User: The target is a phage adaptor protein from Vibrio.

Target sequence: MTPLMPTKIVDYATLKQAVLSTTNRGDQEFLDATNIFIQVTESEIYSELRTPANEASLLHEPEKDGGSIVLPDSFLEMREVYRQGLPVDRMTQDEYFLATHGNSNKQGYARIGNKIMFCPALNTEFGSGDNVFYLFWVDWSHSWTTDTDTNPLLLGNPDLYLFGVLSEAFTWLEDEGRASYYLGKFNEKVKSIKKQARNDEQSGSDLKVRGGYS

Starting minibinder sequence: SELERMLEAMSDEELRQAIRELAREVGIEQDFARQMLRMVENPGVPREELKALVRFLKQALERQRQ

Predicted starting complex, target first:
């Protein structure tokens, strides 16, 4: 028996319900396969999209948290880093190692594995005030542990998720016509979200207010 | 320090209000200021984090005005 179409897609459970209804499937083999369809779809989403819906921020206090930042599991990409209220430049690993060995005066941060390292090193002494605030992009697929979970991208863009998962589902069902149709709709939605993000950035004016710090 | 004495004397609501005022003074065109305005509305933010945000915003504002 095919599940009824849900009234809303708000979590992974209602997403799966919509997929089962649309594909006219209700068997356990297909339901189990939807986990893979979702996983593949999310991999594509988080490779393509950098939007306000997948931003996060954290404050790092070296006095309490140590001389390096350990990146959270959901970390996708660094956006901006501020040290003591001023923006900090990204360094390559080579630039970082040259600077830490006294072969360069370059300053900033570098990603080394799952950590962010600073040059000059963060001051871990009590009262130093050498704090870092960082903005980063999040891969919300890491928050999926049970089907009653959700995330801001799924909530705000249920059609993005549905089209991507349906494309994978119809590929699995060997229905190339429907698979291609939903892949097209997924790609159009990705393009639309990217265009909206660019328009919001241009509308918001990206004035640099950091001039003259010395 | 004088700042630490002030922060220890402030209630959680006073800390939240200070964060709002400082973030607006730093300027909402700056992404981190907007993020801090969003953070302060979360009632689960620990008191020690509220104090650290005040310190960070005061540093940022001081460097802007130099």
């Amino acid at each position: 028996m095919t599940p009824l179409m849900p009234t809303k897609i708000v979590d992974y459970a209602t997403l799966k319900q919509a997929v089962l209804s649309t594909t006219n499937r209700g068997d356990q083999e297909f339901l189990d396969a939807t986990n893979i369809f979702i996983q593949v779809t999310e991999s594509e989403i988080y490779s393509e999209l950098r939007t306000p819906a997948n931003e996060a921020s954290l404050l790092h206090e070296p006095e309490k948290d140590g001389g390096s930042i350990v990146l959270p599991d959901s970390f996708l990409e660094m956006r901006e880093v501020y040290r003591q209220g001023l923006p900090v430049d990204r360094m390559t690993q080579d630039e970082y190692f040259l600077a830490t060995h006294g072969n360069s005066n370059k300053q900033g941060y570098a990603r080394i594995g799952n950590k962010i390292m600073f040059c000059p090193a963060l001051n871990t002494e009590f009262g130093s005030g050498d704090n870092v605030f960082y903005l980063f992009w999040v891969d919300w697929s890491h928050s999926w542990t049970t089907d009653t979970d959700t995330n801001p991208l799924l909530l705000g863009n249920p059609d993005l998720y549905l089209f991507g998962v349906l494309s994978e589902a119809f590929t699995w069902l060997e229905d190339e016509g429907r698979a291609s149709y939903y892949l097209g709709k997924f790609n159009e939605k990705v393009k639309s979200i990217k265009k909206q993000a660019r328009n919001d950035e241009q509308s918001g004016s990206d004035l640099k207010v950091r001039g003259g710090y010395s | 320090s004088e700042l630490e004495r002030m922060l220890e004397a402030m209630s959680d609501e006073e800390l939240r209000q200070a964060i709002r005022e400082l973030a607006r003074e730093v300027g909402i065109e700056q992404d981190f200021a907007r993020q801090m305005l969003r953070m302060v509305e979360n009632p689960g933010v620990p008191r020690e984090e509220l104090k650290a945000l005040v310190r960070f915003l005061k540093q940022a504002l001081e460097r802007q005005r130099q």

Reply: None of these binders has been made or assayed, so all structures and binding effects are predictions.

User: What do I28T and M39Q do together in the binder?

Reply: Predicted binding is improved, making this design the running best. In helix 3, M39 lies against target F133, whereas the polar Q39 hydrogen-bonds to target S57. Loop residue I28 has no stable contact, and T28 only grazes target L207. The new hydrogen bond may help, but neither substitution can be credited alone.

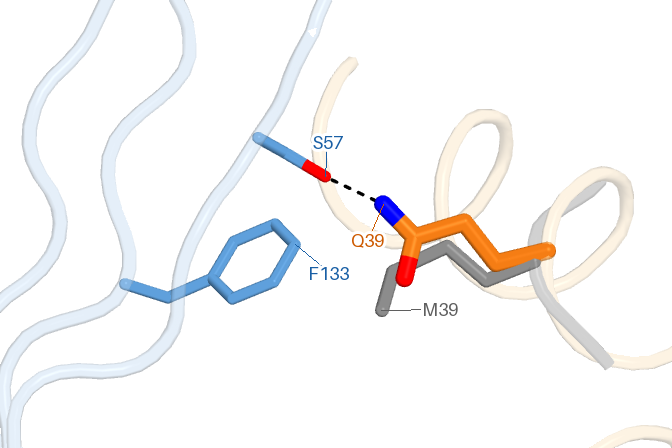
M39Q near target S57 and F133, with the old side chain gray, the new one orange and target residues blue. Only one of the repeated predictions is pictured each time, with dashes for its possible hydrogen bonds; only those that persist from model to model count as bonds in the text.

User: What about R38Y with A52K?

Reply: This design ranks far lower. R38, in helix 3, forms a salt bridge with target E55, and A52, in helix 4, brushes target L59 and E61. Tyrosine cannot keep that bridge and lysine adds bulk, but without a reliable pose the cause is unclear.

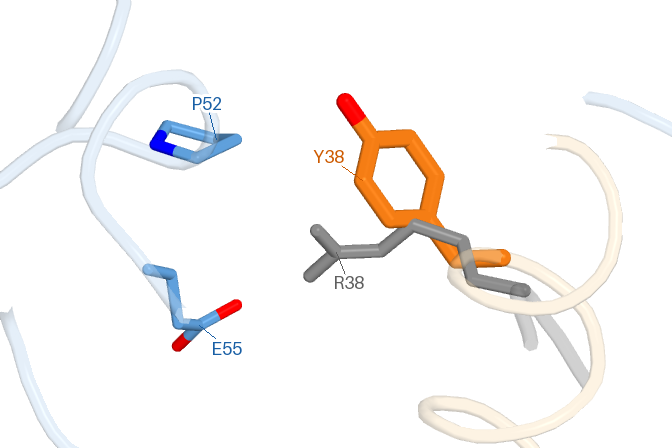
R38Y with target P52 and E55.

User: And E29S, in the loop?

Reply: It strongly outperforms in silico and becomes the running best. E29 rests on target L207, while S29 hydrogen-bonds to target E80 and Y82. A small hydroxyl plausibly suits the acidic E80 better than another carboxylate. The pose also shifts: binder R34 gains a salt bridge with target E55 and binder Q35 meets target A56, though binder D31 now lies near the like-charged E55.

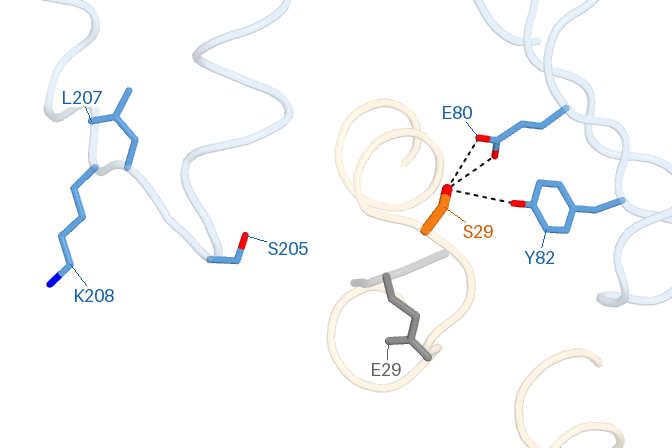
E29S with target E80, Y82 and L207.

User: How does A52K fare alone?

Reply: It is computed to be highly unfavorable. Unlike the lightly touching alanine, lysine presses on target L59 and E61 and hydrogen-bonds to the L59 backbone. The binder shifts, gaining a salt bridge from its R55 to target E61 but losing the bond from its S29 to target E80. The long side chain may displace it.

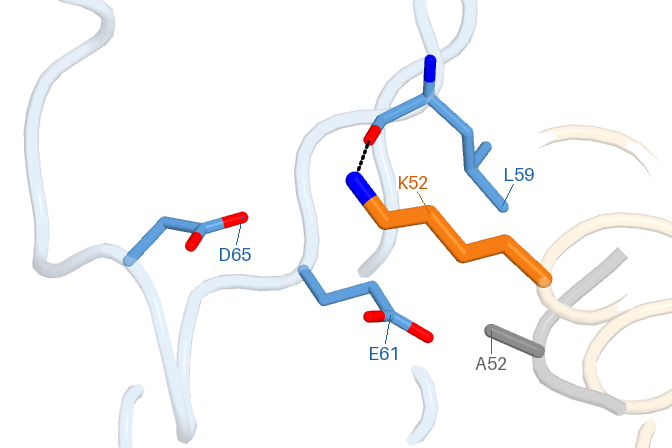
A52K with target L59 and E61.

User: What happens with D31E, in helix 3?

Reply: Predicted binding is sharply reduced. Both acids form a salt bridge with target R79 and sit near target E55. The longer glutamate also leans on target E80 and L135, while binder Q35 loses target A56. Extra reach may crowd this partly acidic patch.

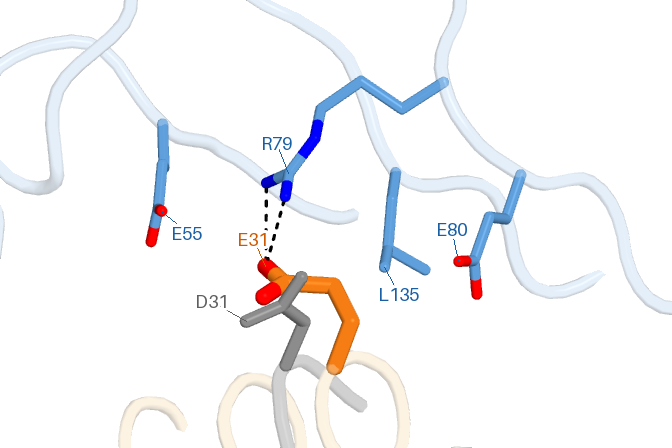
D31E with target E55, R79, E80 and L135.

User: And F56L, in helix 4?

Reply: The design ranks much lower, with no dependable pose. F56 nestles among target L59, Y82, G85, N131, V132 and F133. Leucine is also hydrophobic, but probably cannot fill the space of that broad ring.

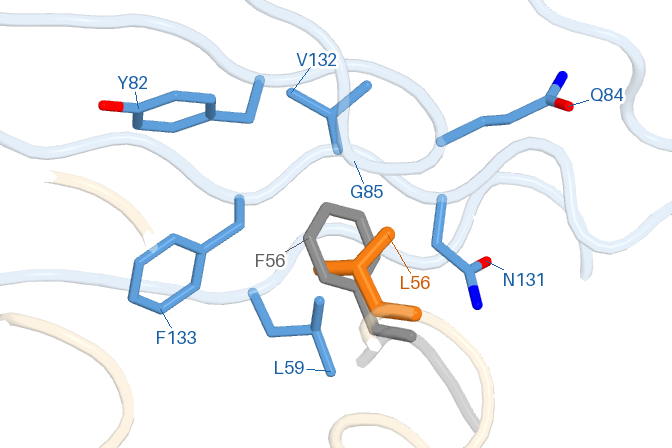
F56L with target L59, Y82, G85, N131, V132 and F133.

User: What does A52V do?

Reply: Predicted binding is essentially unchanged, so alanine stays. Valine sits more snugly against target L59 and E61, and binder Q39 and E49 gain packing. However, binder F56 loses target L59, and binder Q59 loses its hydrogen bond to the target G129 backbone. Gains and losses seem to cancel.

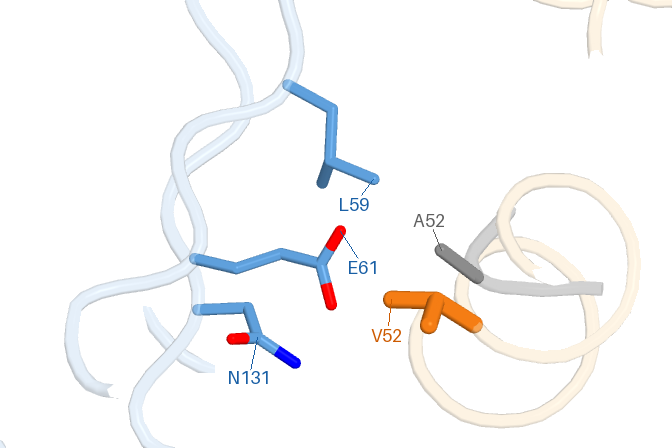
A52V with target L59, E61 and N131.

User: How about F32Y, in helix 3?

Reply: It underperforms in silico. Either ring stacks against target Y82 and F133, so the contacts do not explain the drop. The added hydroxyl may be costly to bury without a partner.

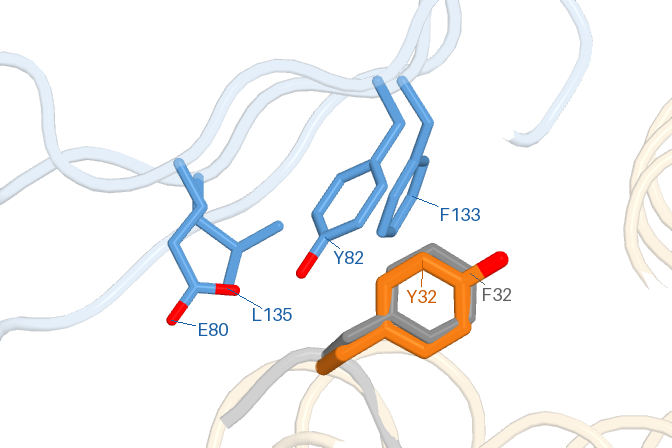
F32Y with target Y82 and F133.

User: And F32V?

Reply: Valine is predicted to weaken binding greatly. It keeps phenylalanine's partners, target Y82 and F133, and adds target E80, but binder Q35 comes away from F133. A short, branched side chain probably covers these aromatic residues less well.

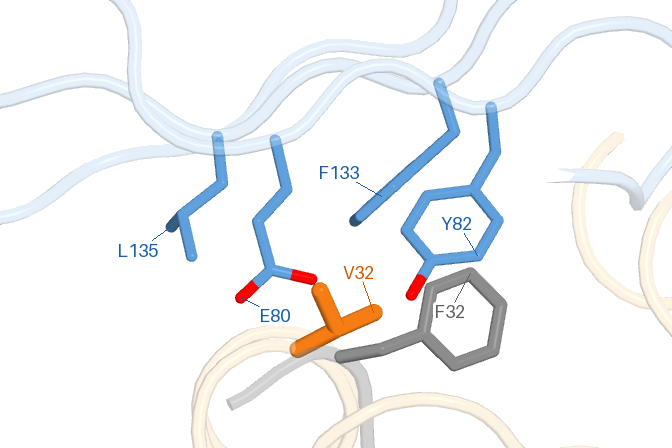
F32V with target E80, Y82 and F133.

User: What about R38Q?

Reply: The design ranks about level with the running best, which keeps arginine. R38 has a salt bridge to target E55 and a hydrogen bond to the target P52 backbone, while glutamine makes no lasting contact. Those interactions appear dispensable, perhaps because binder R34 also pairs with E55.

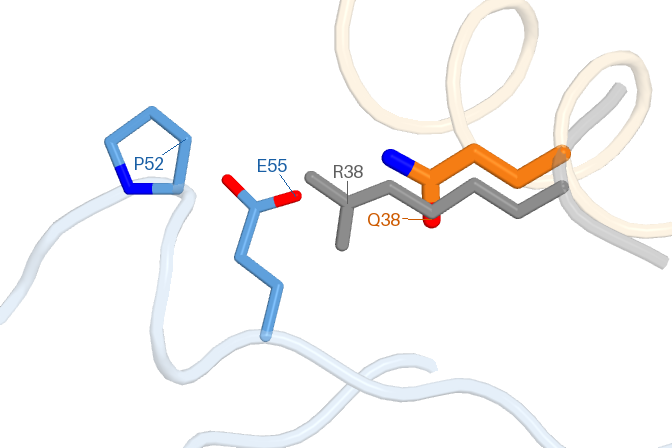
R38Q with target P52 and E55.

User: How does M36L do, in helix 3?

Reply: It is computed to be unfavorable. Both side chains touch target F133, and binder R55 even gains a salt bridge with target E61, so the contacts offer no explanation. Flexible methionine may fit the ring better than branched leucine.

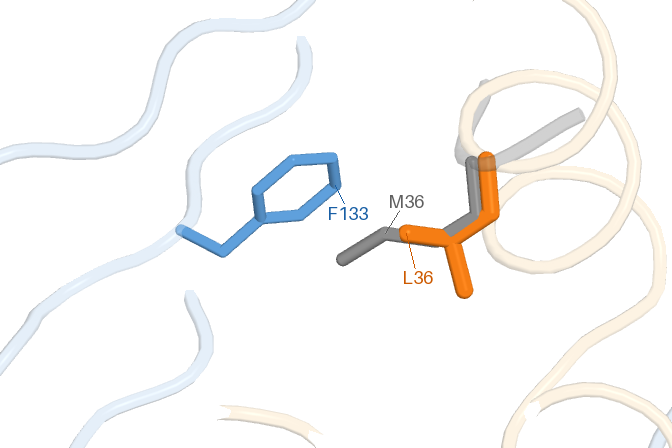
M36L with target F133.

User: And Q59N, in helix 4?

Reply: Predicted binding is reduced. Q59 lies along target Q84 and hydrogen-bonds to the target G129 backbone. The shorter asparagine bonds to the Q84 backbone instead, giving up that packing, which suggests that reach matters.

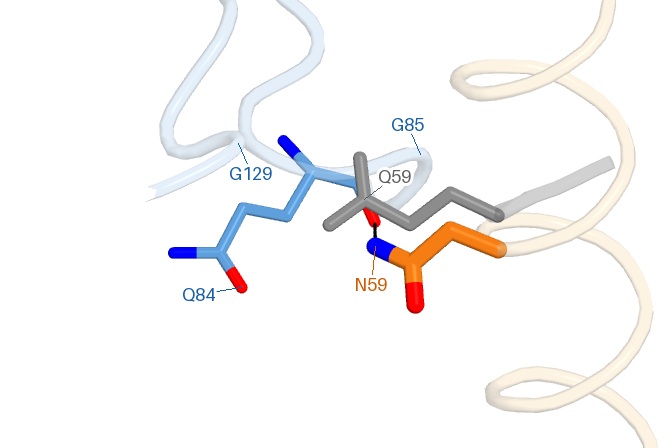
Q59N with target Q84 and G129.

User: What does A52I do?

Reply: It underperforms badly in silico. Where alanine skims target L59 and E61, isoleucine packs against both and reaches target N131. Binder F56 and Q59 lose the same contacts as with valine, so those losses alone cannot explain it. Extra bulk may be responsible, or binder E49 now approaching the like-charged target E61.

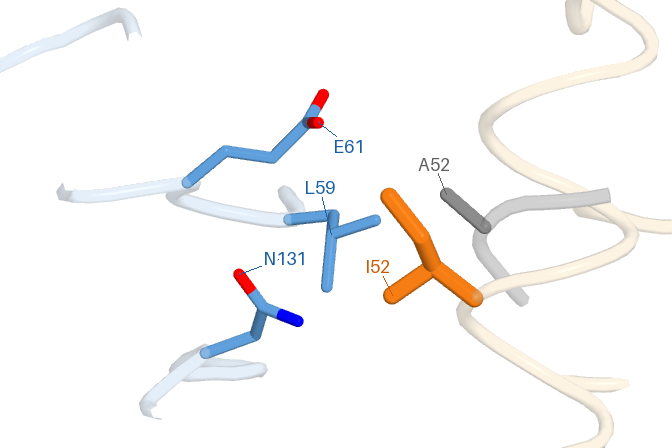
A52I with target L59, E61 and N131.

User: What about F32M with A52W?

Reply: The pair ranks far lower and yields no trustworthy pose. Methionine removes the ring facing target Y82 and F133, while tryptophan puts a large ring beside target L59 and E61. Earlier designs suggest either could hurt, but their effects cannot be separated.

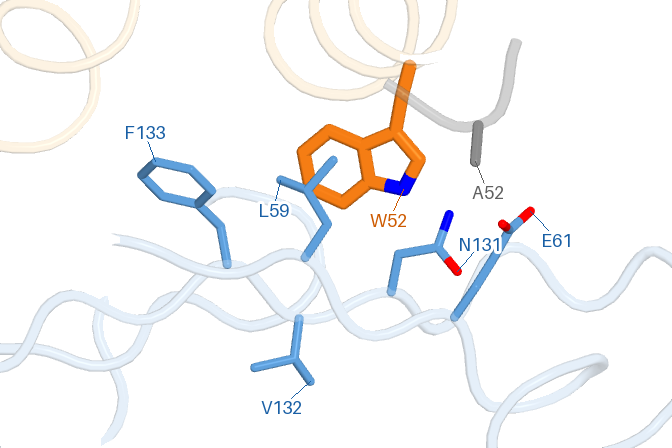
A52W with target L59, E61 and N131.

User: And S29G?

Reply: Glycine is predicted to weaken binding substantially. Serine's hydrogen bonds to target E80 and Y82 vanish with nothing in their place, binder Q35 loses target A56, and binder L53 loses target F133. This suggests that serine's hydroxyl contributes beyond simply replacing glutamate, though glycine may also loosen the loop.

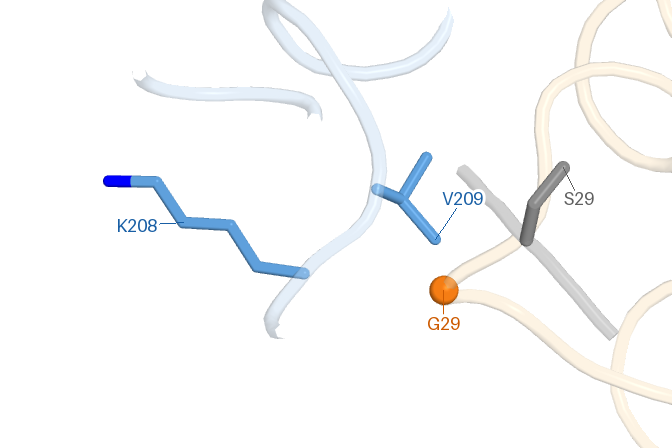
S29G with target K208 and V209, the old binder overlaid on the new pose.

User: How does R34H fare, in helix 3?

Reply: This design ranks lower. Arginine forms a salt bridge with target E55, despite lying near target R79. Histidine, shorter and mostly neutral, hardly reaches E55. A new hydrogen bond from binder R38 to the E55 backbone apparently does not compensate.

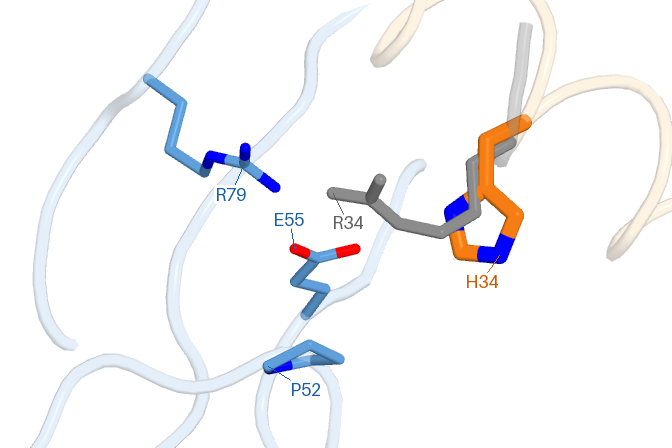
R34H with target E55 and R79.

User: And D31P?

Reply: Predicted binding is improved, and this becomes the running best. Proline gives up aspartate's salt bridge with target R79, but packs on R79 and E80 without a negative charge near target E55 and E80. Binder R34 gains packing on target P52 and binder Q35 on E55, while binder R38 trades its E55 salt bridge for a backbone hydrogen bond. Relief of repulsion may explain the gain, and proline may also steady the start of helix 3.

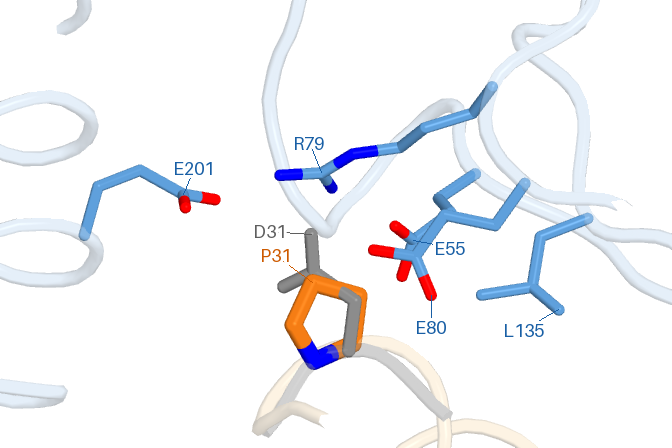
D31P with target E55, R79 and E80.

User: Which design is best overall, and what does this target want?

Reply: The best carries I28T, E29S, D31P and M39Q. It ranks far higher than the start, with a confidently predicted interface.

Final sequence: SELERMLEAMSDEELRQAIRELAREVGTSQPFARQMLRQVENPGVPREELKALVRFLKQALERQRQ

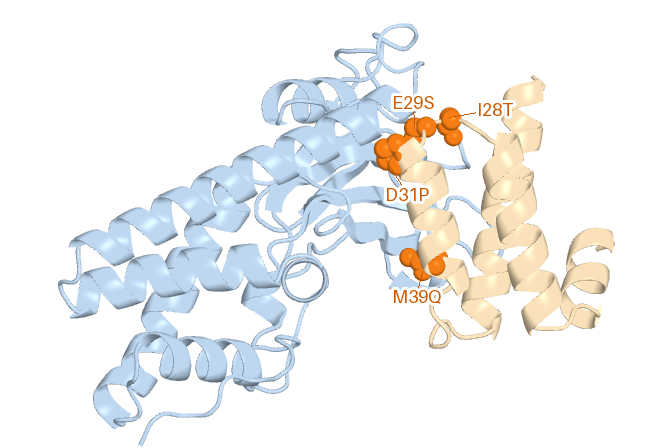
The final complex, with the target pale blue, the binder pale orange and the substituted side chains as orange spheres.

The predictions favor a hydrophobic core over target Y82 and F133: phenylalanine at binder positions 32 and 56, with methionine at 36 against F133. Around it, they favor serine at binder 29 for hydrogen bonds to target E80 and Y82, compact, uncharged proline at 31, arginine at 34 for target E55, and glutamine at 59 along target Q84. Binder Q35 and Q39 hydrogen-bond to target S57, and binder R63 to target Q84, though their individual worth is untested.

On the binder, position 38 tolerates glutamine, and 52 tolerates alanine or valine. The predictions disfavor anything larger at 52, acids at 29 or 31, glycine at 29, a smaller side chain at 32, 34, 56 or 59, tyrosine at 32 and leucine at 36.